# Mutating a nanobody against a bacterial acetyltransferase

The target was a bacterial GNAT family N-acetyltransferase.

Target sequence: MEAVLLDTTLHIRDHFECEQPSLTAYLKTQASQDVKKRLAACFVIVNDTNHIIGYYTLANHSLDRALVPDKYQKRIPPSYHVPVTLLGRLARDYSAKKTGLGEMLLMDALHRAYQISKNSIGSMAVVVDPIDEKAVLFYDKYGFITLPDSGKMFLPLQTIASLF

Starting nanobody, numbered sequentially along the chain: DVQLVESGGGLVQPGGSLRLSCAASGFTSSTLALGWFRQAPGKEREFIGAIFVDTGSIWYAYSEKGRFTISRDNSKNTLYLQMNSLRPEDTAVYYCAALRVDRARGGLYNYWGQGTLVTVSS

Computed backbone of the complex, before any changes:
């Protein structure tokens, strides 16, 4: 199962609901605007009737070199801003609870970020901004590294590339 | 350490079926998923699908969803790939892999088997 770009003429979002009200509201009211303004790309997984059951967003982002863990910071010239891929949002519908869709969305996002970084636009890592402690535990389970002082979490593209 | 040994490869005629096995040992709580990949001669390695250990949920590559089935026998720690309606294009070395959290290796790492060759030819 592979996520595809949000198409508001095809994909039905009216009944989407997840545990985080802000992520529910984002898909219903803001995602299409962000896509139109090129602020993010939104990828969705749909069921057999084109109802959205999960989504994530990707955007280009930069990270202060000082926020990168020391191990990786030494490999970055001092004057560089660190190009990263922001996995800004990831959510699944209640109907997909306990189906592993969250893990599928994450792995699809990591694979897509790898392909983009390999073939198109430089990116040193995937970065997330976890919305709550459950999100921190989820990303930590999948090897994301908590960045000191920012609350962001980080997975290097070097690591992601080794998975594929 | 995780140890993965594939078996069940061989020569099969087009339209035939084959079941691959992956014997897995050394699992810890840090093992997140078990999966199948393949690499045809001269091509990049291709993801087939994976089973997530916690949920038992299966993620398939879109193009392979209808002909290949992944399953696992937890009592034997064995991962299976059932391949049906085989075509010459399915000729490849098939690998199983274990996705693991490994902080010493940069957070996330695949452990790979040695591979088993499948040849689809009349």
């Amino acid at each position: 199962m592979e996520a595809v770009l949000l198409d508001t003429t095809l994909h039905i979002r009216d009944h989407f609901e997840c545990e985080q009200p802000s992520l529910t509201a984002y898909l219903k009211t803001q995602a299409s605007q962000d896509v139109k303004k090129r602020l993010a790309a939104c990828f969705v997984i749909v069921n057999d009737t084109n109802h959205i059951i999960g989504y994530y967003t990707l955007a280009n982002h930069s990270l202060d070199r000082a926020l990168v863990p020391d191990k990786y910071q030494k490999r970055i010239p001092p004057s560089y801003h660190v190009p990263v891929t922001l996995l800004g949002r990831l959510a699944r519908d209640y109907s997909a609870k306990k189906t592993g869709l969250g893990e599928m969305l994450l792995m699809d996002a990591l694979h897509r970020a790898y392909q983009i970084s390999k073939n198109s636009i430089g990116s040193m890592a995937v970065v997330v901004d976890p919305i709550d402690e459950k999100a921190v535990l989820f990303y930590d389970k999948y090897g994301f590294i908590t960045l000191p002082d920012s609350g962001k979490m980080f997975l290097p593209l070097q690591t992601i590339a080794s998975l594929f | 350490d995780v140890q993965l040994v594939e078996s069940g490869g061989g020569l099969v005629q087009p339209g035939g079926s084959l079941r691959l096995s992956c014997a897995a040992s050394g699992f810890t709580s840090s093992t997140l998923a078990l999966g199948w990949f393949r690499q045809a001669p001269g091509k990049e390695r291709e993801f087939i699908g994976a089973i997530f250990v916690d949920t038992g949920s299966i993620w398939y590559a879109y193009s392979e969803k209808g002909r290949f089935t992944i399953s696992r026998d937890n009592s034997k720690n064995t991962l299976y790939l059932q391949m049906n309606s085989l075509r010459p294009e399915d000729t490849a070395v098939y690998y199983c892999a274990a996705l693991r959290v490994d902080r010493a290796r940069g957070g996330l790492y695949n452990y790979w088997g040695q591979g088993t060759l499948v040849t689809v030819s009349s």

All structures and binding effects described here were computed, and none was measured in an experiment.

## 1. Asp54Lys/Arg103Ser/Asn110Trp

Binder Asp54, in CDR2, formed a salt bridge with target Lys141. In CDR3, Arg103 paired with target Asp140 and hydrogen-bonded to its backbone, while Asn110 lay against target Leu163 and bonded to that residue's backbone.

With all three mutated, predicted affinity fell, and the starting nanobody remained the baseline, the best design so far. Trp110 kept both interactions, but Lys54 and Ser103 found no lasting partners, and the binder shifted. Losing the salt bridges was the likely cost, although the three effects could not be separated.

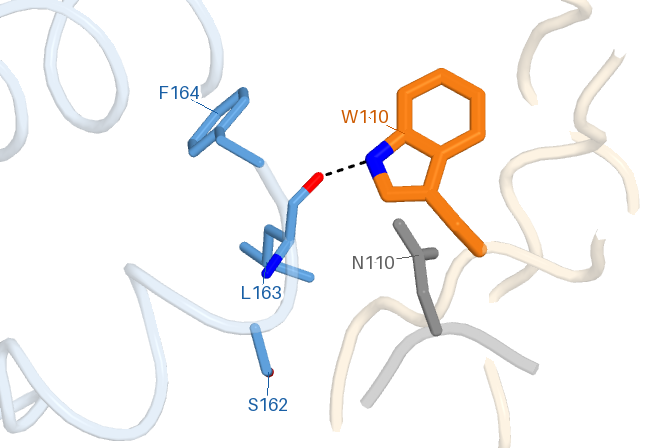
Asn110Trp is shown with the old side chain in gray, the new one in orange, and target Ser162, Leu163 and Phe164 in blue. These views use one predicted model apiece and draw its polar contacts as dashes; the text counts only contacts that most of the models share.

## 2. Phe52Tyr

The ring of binder Phe52, in CDR2, rested against target Glu103, Met104 and Met107.

Adding a hydroxyl was expected to hurt, so phenylalanine stayed. Tyr52 still reached Glu103 and Met107 but lost Met104, and binder Asn110 no longer lay against target Leu163. A site lined with methionines may have had little room for an extra polar group.

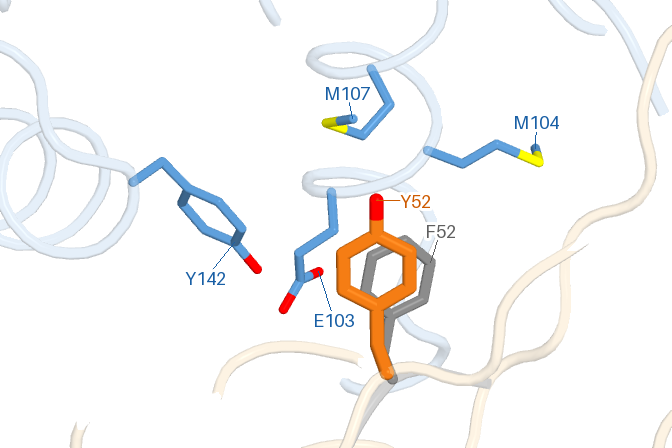
Phe52Tyr is shown with target Glu103, Met104, Met107 and Tyr142.

## 3. Asn110Pro

Proline replaced binder Asn110, which had both touched target Leu163 and hydrogen-bonded to its backbone.

Predicted affinity was about unchanged, and the baseline stood. Pro110, unable to donate a hydrogen bond, leaned on target Ser162 instead. New contacts elsewhere, including binder Phe47 with target Met107 and binder Thr55 with target Glu103, may have offset the lost bond.

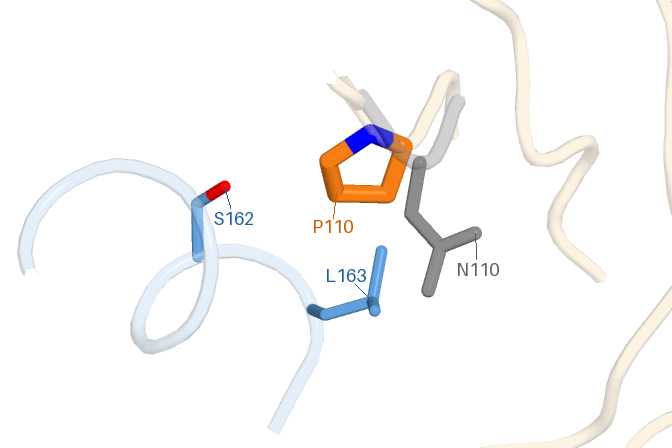
Asn110Pro is shown beside target Ser162 and Leu163.

## 4. Ser57His/Leu99Ala/Gly106Gln

In CDR2, Ser57 hydrogen-bonded to the backbone of target Thr99 and Gly100. In CDR3, Leu99 touched target Met107 and Leu163, and the backbone of Gly106 bonded to target Thr159.

By the model, this design was far less likely to bind, and it was dropped. His57 lay against target Met104, Ala99 only grazed Leu163, and Gln106 brushed target Ile145. The lost hydrogen bonds and thinner hydrophobic contact could each have contributed.

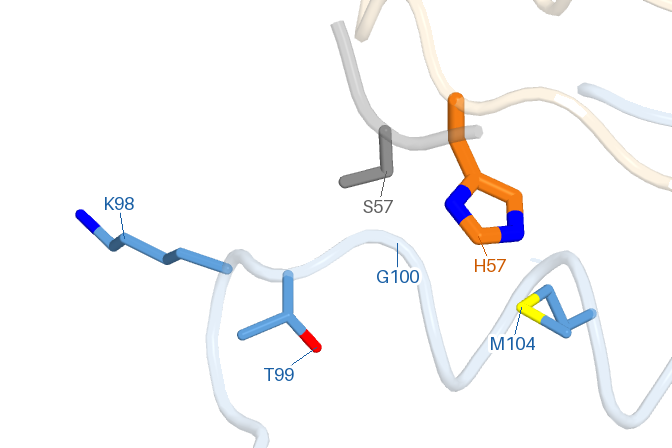
Ser57His is shown with target Lys98, Thr99, Gly100 and Met104.

## 5. Asp54Tyr/Ile58Ser/Arg103Phe

Aromatic rings replaced binder Asp54 and Arg103, the partners of target Lys141 and Asp140. Serine replaced Ile58, a CDR2 residue in faint contact with target Met104.

Predicted affinity fell sharply, leaving the baseline in place. The model could not place this binder reliably, so its contacts were unknown. As in design 1, removing both charged partners was a plausible cause.

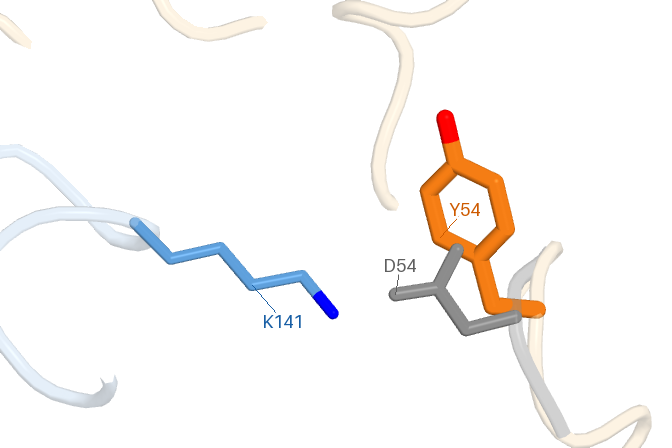
Asp54Tyr is shown beside target Lys141.

## 6. Asn110Trp

This design changed only binder Asn110, the CDR3 neighbor and hydrogen-bond partner of target Leu163.

Predicted affinity rose, and Asn110Trp entered the baseline. Trp110 kept both interactions, and its broad indole probably covered the leucine better. Elsewhere, binder Phe52 reached target Tyr142, binder Thr55 bonded to target Glu103, and binder Ser57 settled against target Gly100. In design 1, the accompanying mutations had evidently masked a useful change.

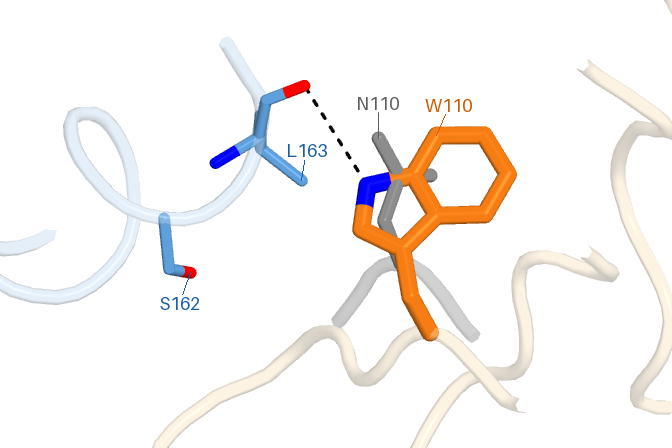
Asn110Trp is shown with target Ser162 and Leu163.

## 7. Leu99Phe

In the new baseline, binder Leu99 of CDR3 only skimmed target Leu163.

Phenylalanine there was expected to hurt badly and was not kept. Phe99 made fuller contact with Leu163, but the hydrogen bond from binder Thr55 to target Glu103 disappeared. The larger ring may have disturbed the fit, though the contacts did not explain so large a drop.

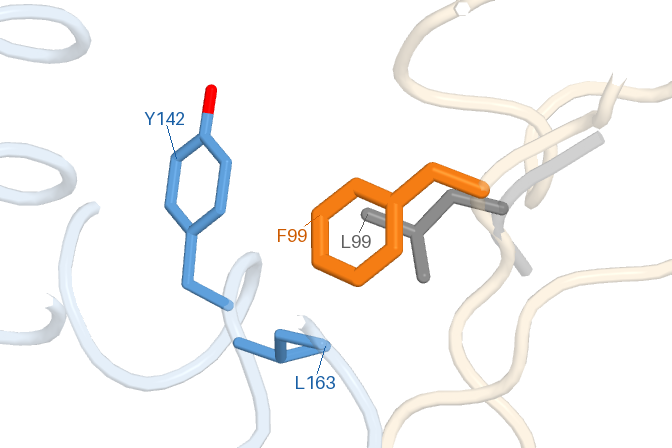
Leu99Phe is shown with target Tyr142 and Leu163.

## 8. Thr55Ala/Trp59Arg/Arg103Lys

In CDR2, Thr55 touched target Gly100 and bonded to Glu103, while binder Trp59 spread across target Met104, Met107, Asp108, His111 and Phe164. Binder Arg103 held target Asp140.

The model rated this design much less likely to bind, and it was set aside. No dependable arrangement of the complex emerged. Putting a charge in place of the indole on a largely hydrophobic patch was a likely cause, but the other two mutations could have shared the blame.

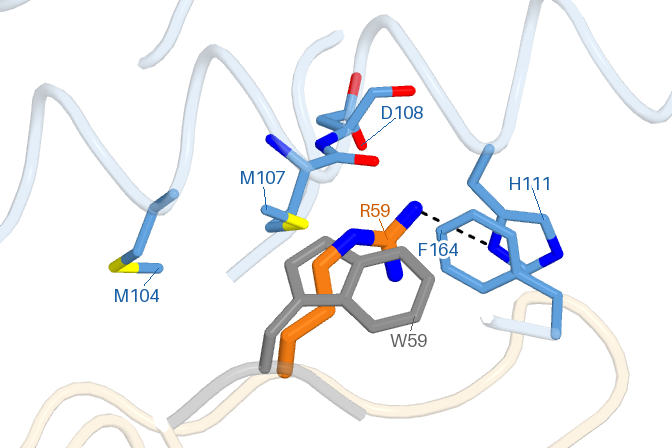
Trp59Arg is shown with target Met104, Met107, Asp108, His111 and Phe164.

## 9. Phe52Asn

A small amide replaced the ring of binder Phe52, which sat among target Glu103, Met107 and Tyr142.

Predicted affinity fell steeply, and the baseline was retained. The binder's position became uncertain. Since only one residue had changed, the result suggested that the ring's nonpolar bulk helped anchor the interface.

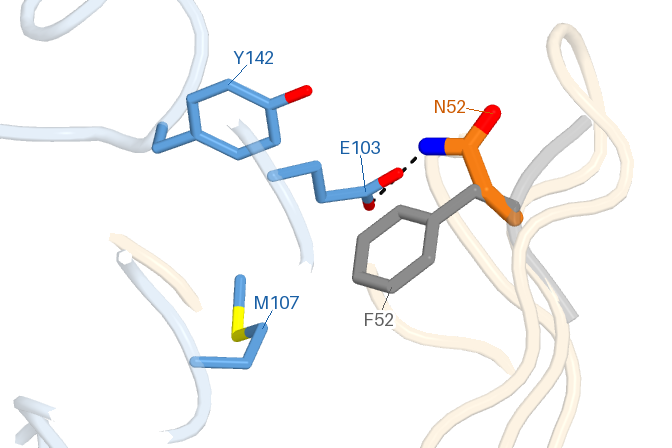
Phe52Asn is shown with target Glu103, Met107 and Tyr142.

## 10. Phe52Arg/Leu99Ile/Arg105Trp

Binder Phe52, in that same site, was mutated along with two CDR3 residues: Leu99, which grazed target Leu163, and Arg105, which had no regular partner.

The combination was expected to hurt greatly and was discarded. Again the model settled on no trustworthy complex. Given design 9, losing Phe52 may have been enough, and little could be learned about the other mutations.

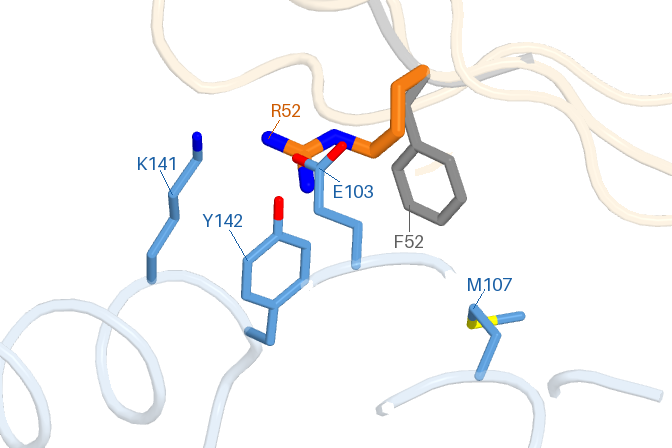
Phe52Arg, laid onto the earlier design's pose, is shown with target Glu103, Met107, Lys141 and Tyr142.

## 11. Val101Asn

Binder Val101, in CDR3, made only glancing contact with target Lys141.

With asparagine, the design was more likely to bind, by the model, and became the baseline. Asn101 hydrogen-bonded to the backbone of target Asp140 and Lys141. These residues lie near the end of a helix, where backbone groups often lack partners, and the amide probably supplied what valine's side chain could not.

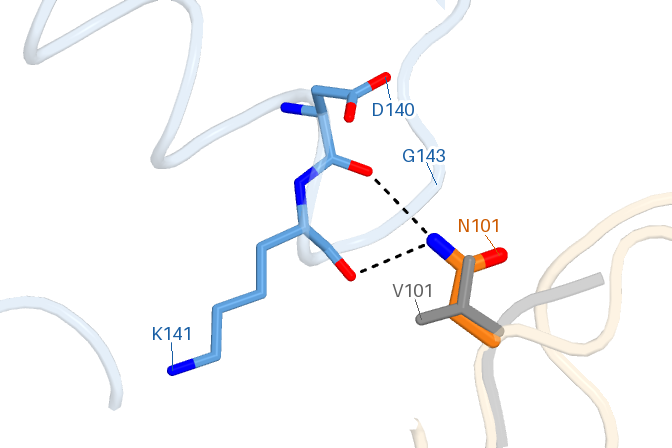
Val101Asn is shown with target Asp140, Lys141 and Gly143.

## 12. Asp54Glu

Binder Asp54 paired with target Lys141 but also sat near the negative charge of target Glu103.

Lengthening it to glutamate left predicted affinity essentially level, so the baseline kept aspartate. Both the salt bridge and the nearby like charge persisted. The position appeared to accept either acid.

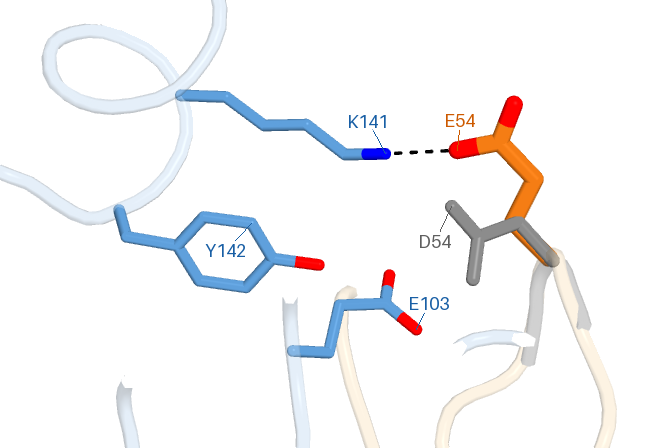
Asp54Glu is shown with target Glu103, Lys141 and Tyr142.

## 13. Phe52His

Histidine put a smaller, polar ring where binder Phe52 met target Glu103, Met107 and Tyr142.

A large fall in predicted affinity ruled it out. His52 gained a hydrogen bond to Tyr142 but lost Met107. Binder Trp59 also let go of target Met104, and binder Thr55 lost its bond to target Glu103. The new polar contact apparently could not replace hydrophobic contact with the methionines.

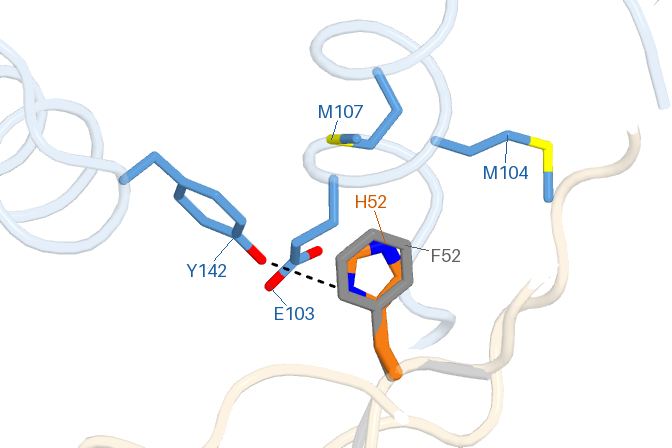
Phe52His is shown with target Glu103, Met104, Met107 and Tyr142.

## 14. Phe52Trp/Asp54Tyr/Leu108Ile

This design enlarged binder Phe52 beside target Met107 and removed the acid facing target Lys141. It also altered Leu108, a CDR3 residue resting on target Tyr142, Gly143 and Leu163.

Binding became far less likely, by the model, and the baseline held. Trp52 kept the old ring's partners, and Ile108 traded Gly143 for target Thr159. Tyr54 scarcely reached Lys141, while binder Trp59 lost target Met104, Asp108 and His111. The missing salt bridge and the reduced reach of Trp59 were plausible causes, with no single mutation isolated.

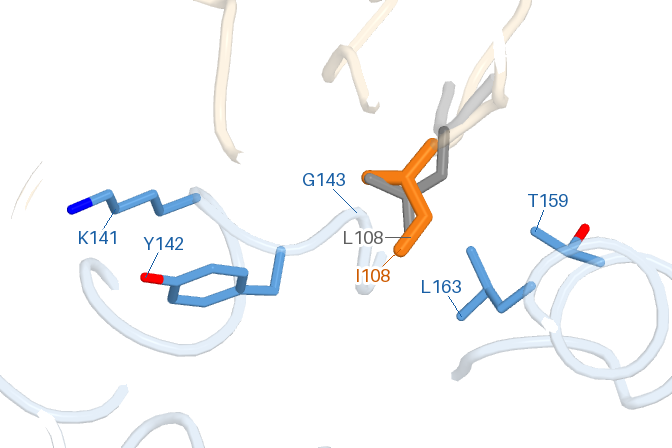
Leu108Ile is shown with target Lys141, Tyr142, Gly143, Thr159 and Leu163.

## 15. Trp59His

Binder Trp59 covered Met104, Met107, Asp108 and His111 on a target helix, along with the target's terminal Phe164.

Histidine was expected to hurt severely, so tryptophan stayed. His59 hydrogen-bonded to His111 but no longer reached Met104 or Phe164. New contacts from binder Phe47 and Tyr62 did not compensate. As at position 52, nonpolar coverage seemed to matter more than an added hydrogen bond.

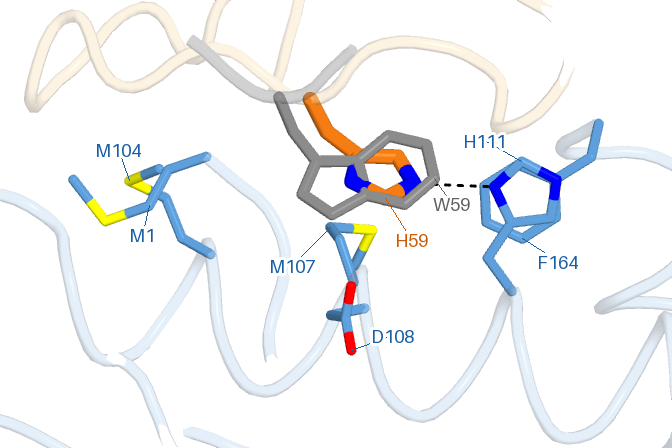
Trp59His is shown with target Met1, Met104, Met107, Asp108, His111 and Phe164.

## 16. Asp54Glu/Thr55Asn/Arg100Ile

Binder Asp54 bridged to target Lys141, and binder Thr55 touched target Gly100 and bonded to Glu103. Arg100, in CDR3, had no consistent contact with the target.

Predicted affinity rose, and all three mutations joined the baseline. Glu54 and Asn55 kept their predecessors' contacts, and Ile100 likewise had no steady partner. Binder Arg103, however, now lay against target Gly143 and bonded to the backbone of Gly143 and Phe144. A better-seated CDR3 may have explained the gain. Asp54Glu alone had been neutral, pointing to the other two mutations or to the combination.

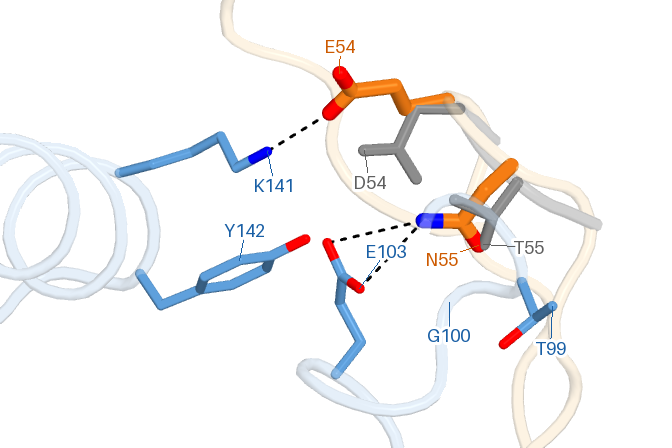
Asp54Glu/Thr55Asn is shown with target Thr99, Gly100, Glu103, Lys141 and Tyr142.

## 17. Asn101Val

Binder Asn101, bonded to the backbone of target Asp140 and Lys141, was returned to valine.

The reversal was expected to hurt and was not carried forward. Val101 only brushed target Lys141 and Gly143, and binder Arg103 lost its hold on target Gly143 and Phe144. A new bond from binder Tyr62 to target Arg112 did not make up the difference. This agreed with design 11 and suggested that Asn101 also helped position Arg103.

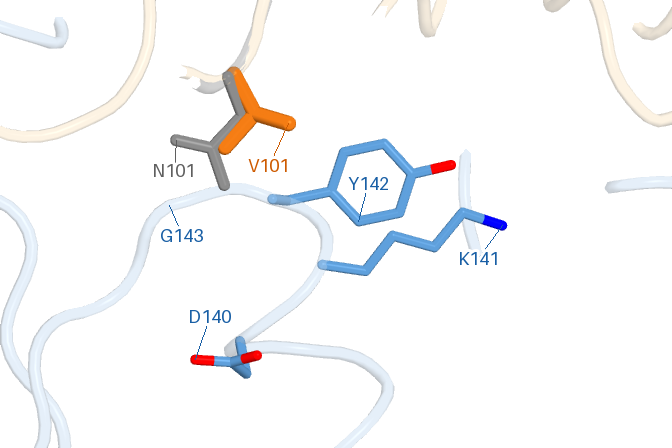
Asn101Val is shown with target Asp140, Lys141, Tyr142 and Gly143.

## 18. Leu32Phe

Binder Leu32, in CDR1, nestled against target Lys141 and Tyr142.

With phenylalanine, predicted affinity fell a long way, and leucine was retained. Phe32 touched the same residues, but binder Arg103 lost its bonds to the backbone of target Asp140 and Gly143, and binder Phe47 left target Met107. The extra bulk probably pushed other parts of the interface out of place.

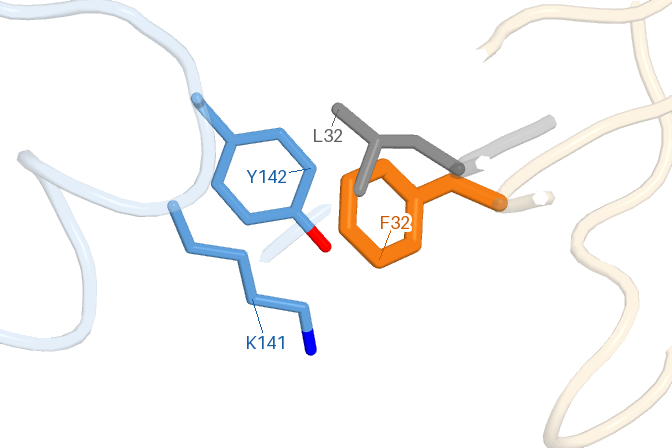
Leu32Phe is shown beside target Lys141 and Tyr142.

## What the predictions favored

Design 16 was the best overall, with predicted affinity far above that of the start and a confidently modelled interface. It carried Asp54Glu/Thr55Asn/Arg100Ile/Val101Asn/Asn110Trp.

Final sequence: DVQLVESGGGLVQPGGSLRLSCAASGFTSSTLALGWFRQAPGKEREFIGAIFVENGSIWYAYSEKGRFTISRDNSKNTLYLQMNSLRPEDTAVYYCAALINDRARGGLYWYWGQGTLVTVSS

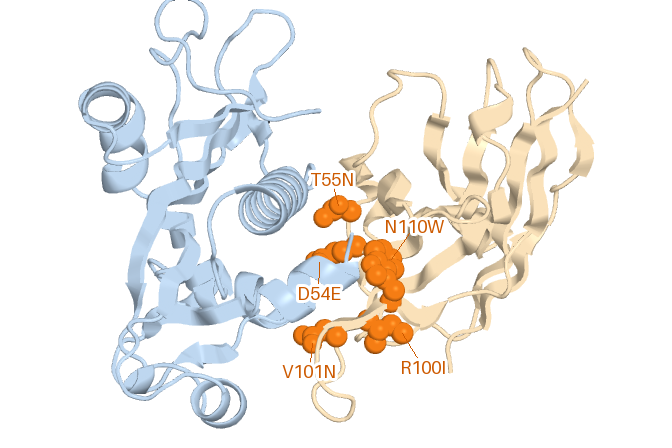
The final complex is shown with the target in pale blue, the binder in pale orange, and side chains that differ from the start as orange spheres.

The predictions favored large hydrophobic rings over the target helix bearing Met104 and Met107, specifically phenylalanine at binder position 52 and tryptophan at 59. At target Leu163, they favored tryptophan at binder position 110, offering both nonpolar surface and a hydrogen bond to the backbone. Binder Leu32 and Leu108 completed the contact around target Tyr142.

Along target residues 140 to 144, the preferred binder was polar. It had asparagine at 101 for the backbone, arginine at 103 for Asp140 and the following loop, and either acid at 54 for Lys141. The case for the two salt bridges was less direct, since they were removed only alongside other mutations.

By the model, the changes to avoid were smaller or more polar residues at binder positions 52 and 59, phenylalanine in place of leucine at 32 or 99, and probably loss of the charges at 54 and 103.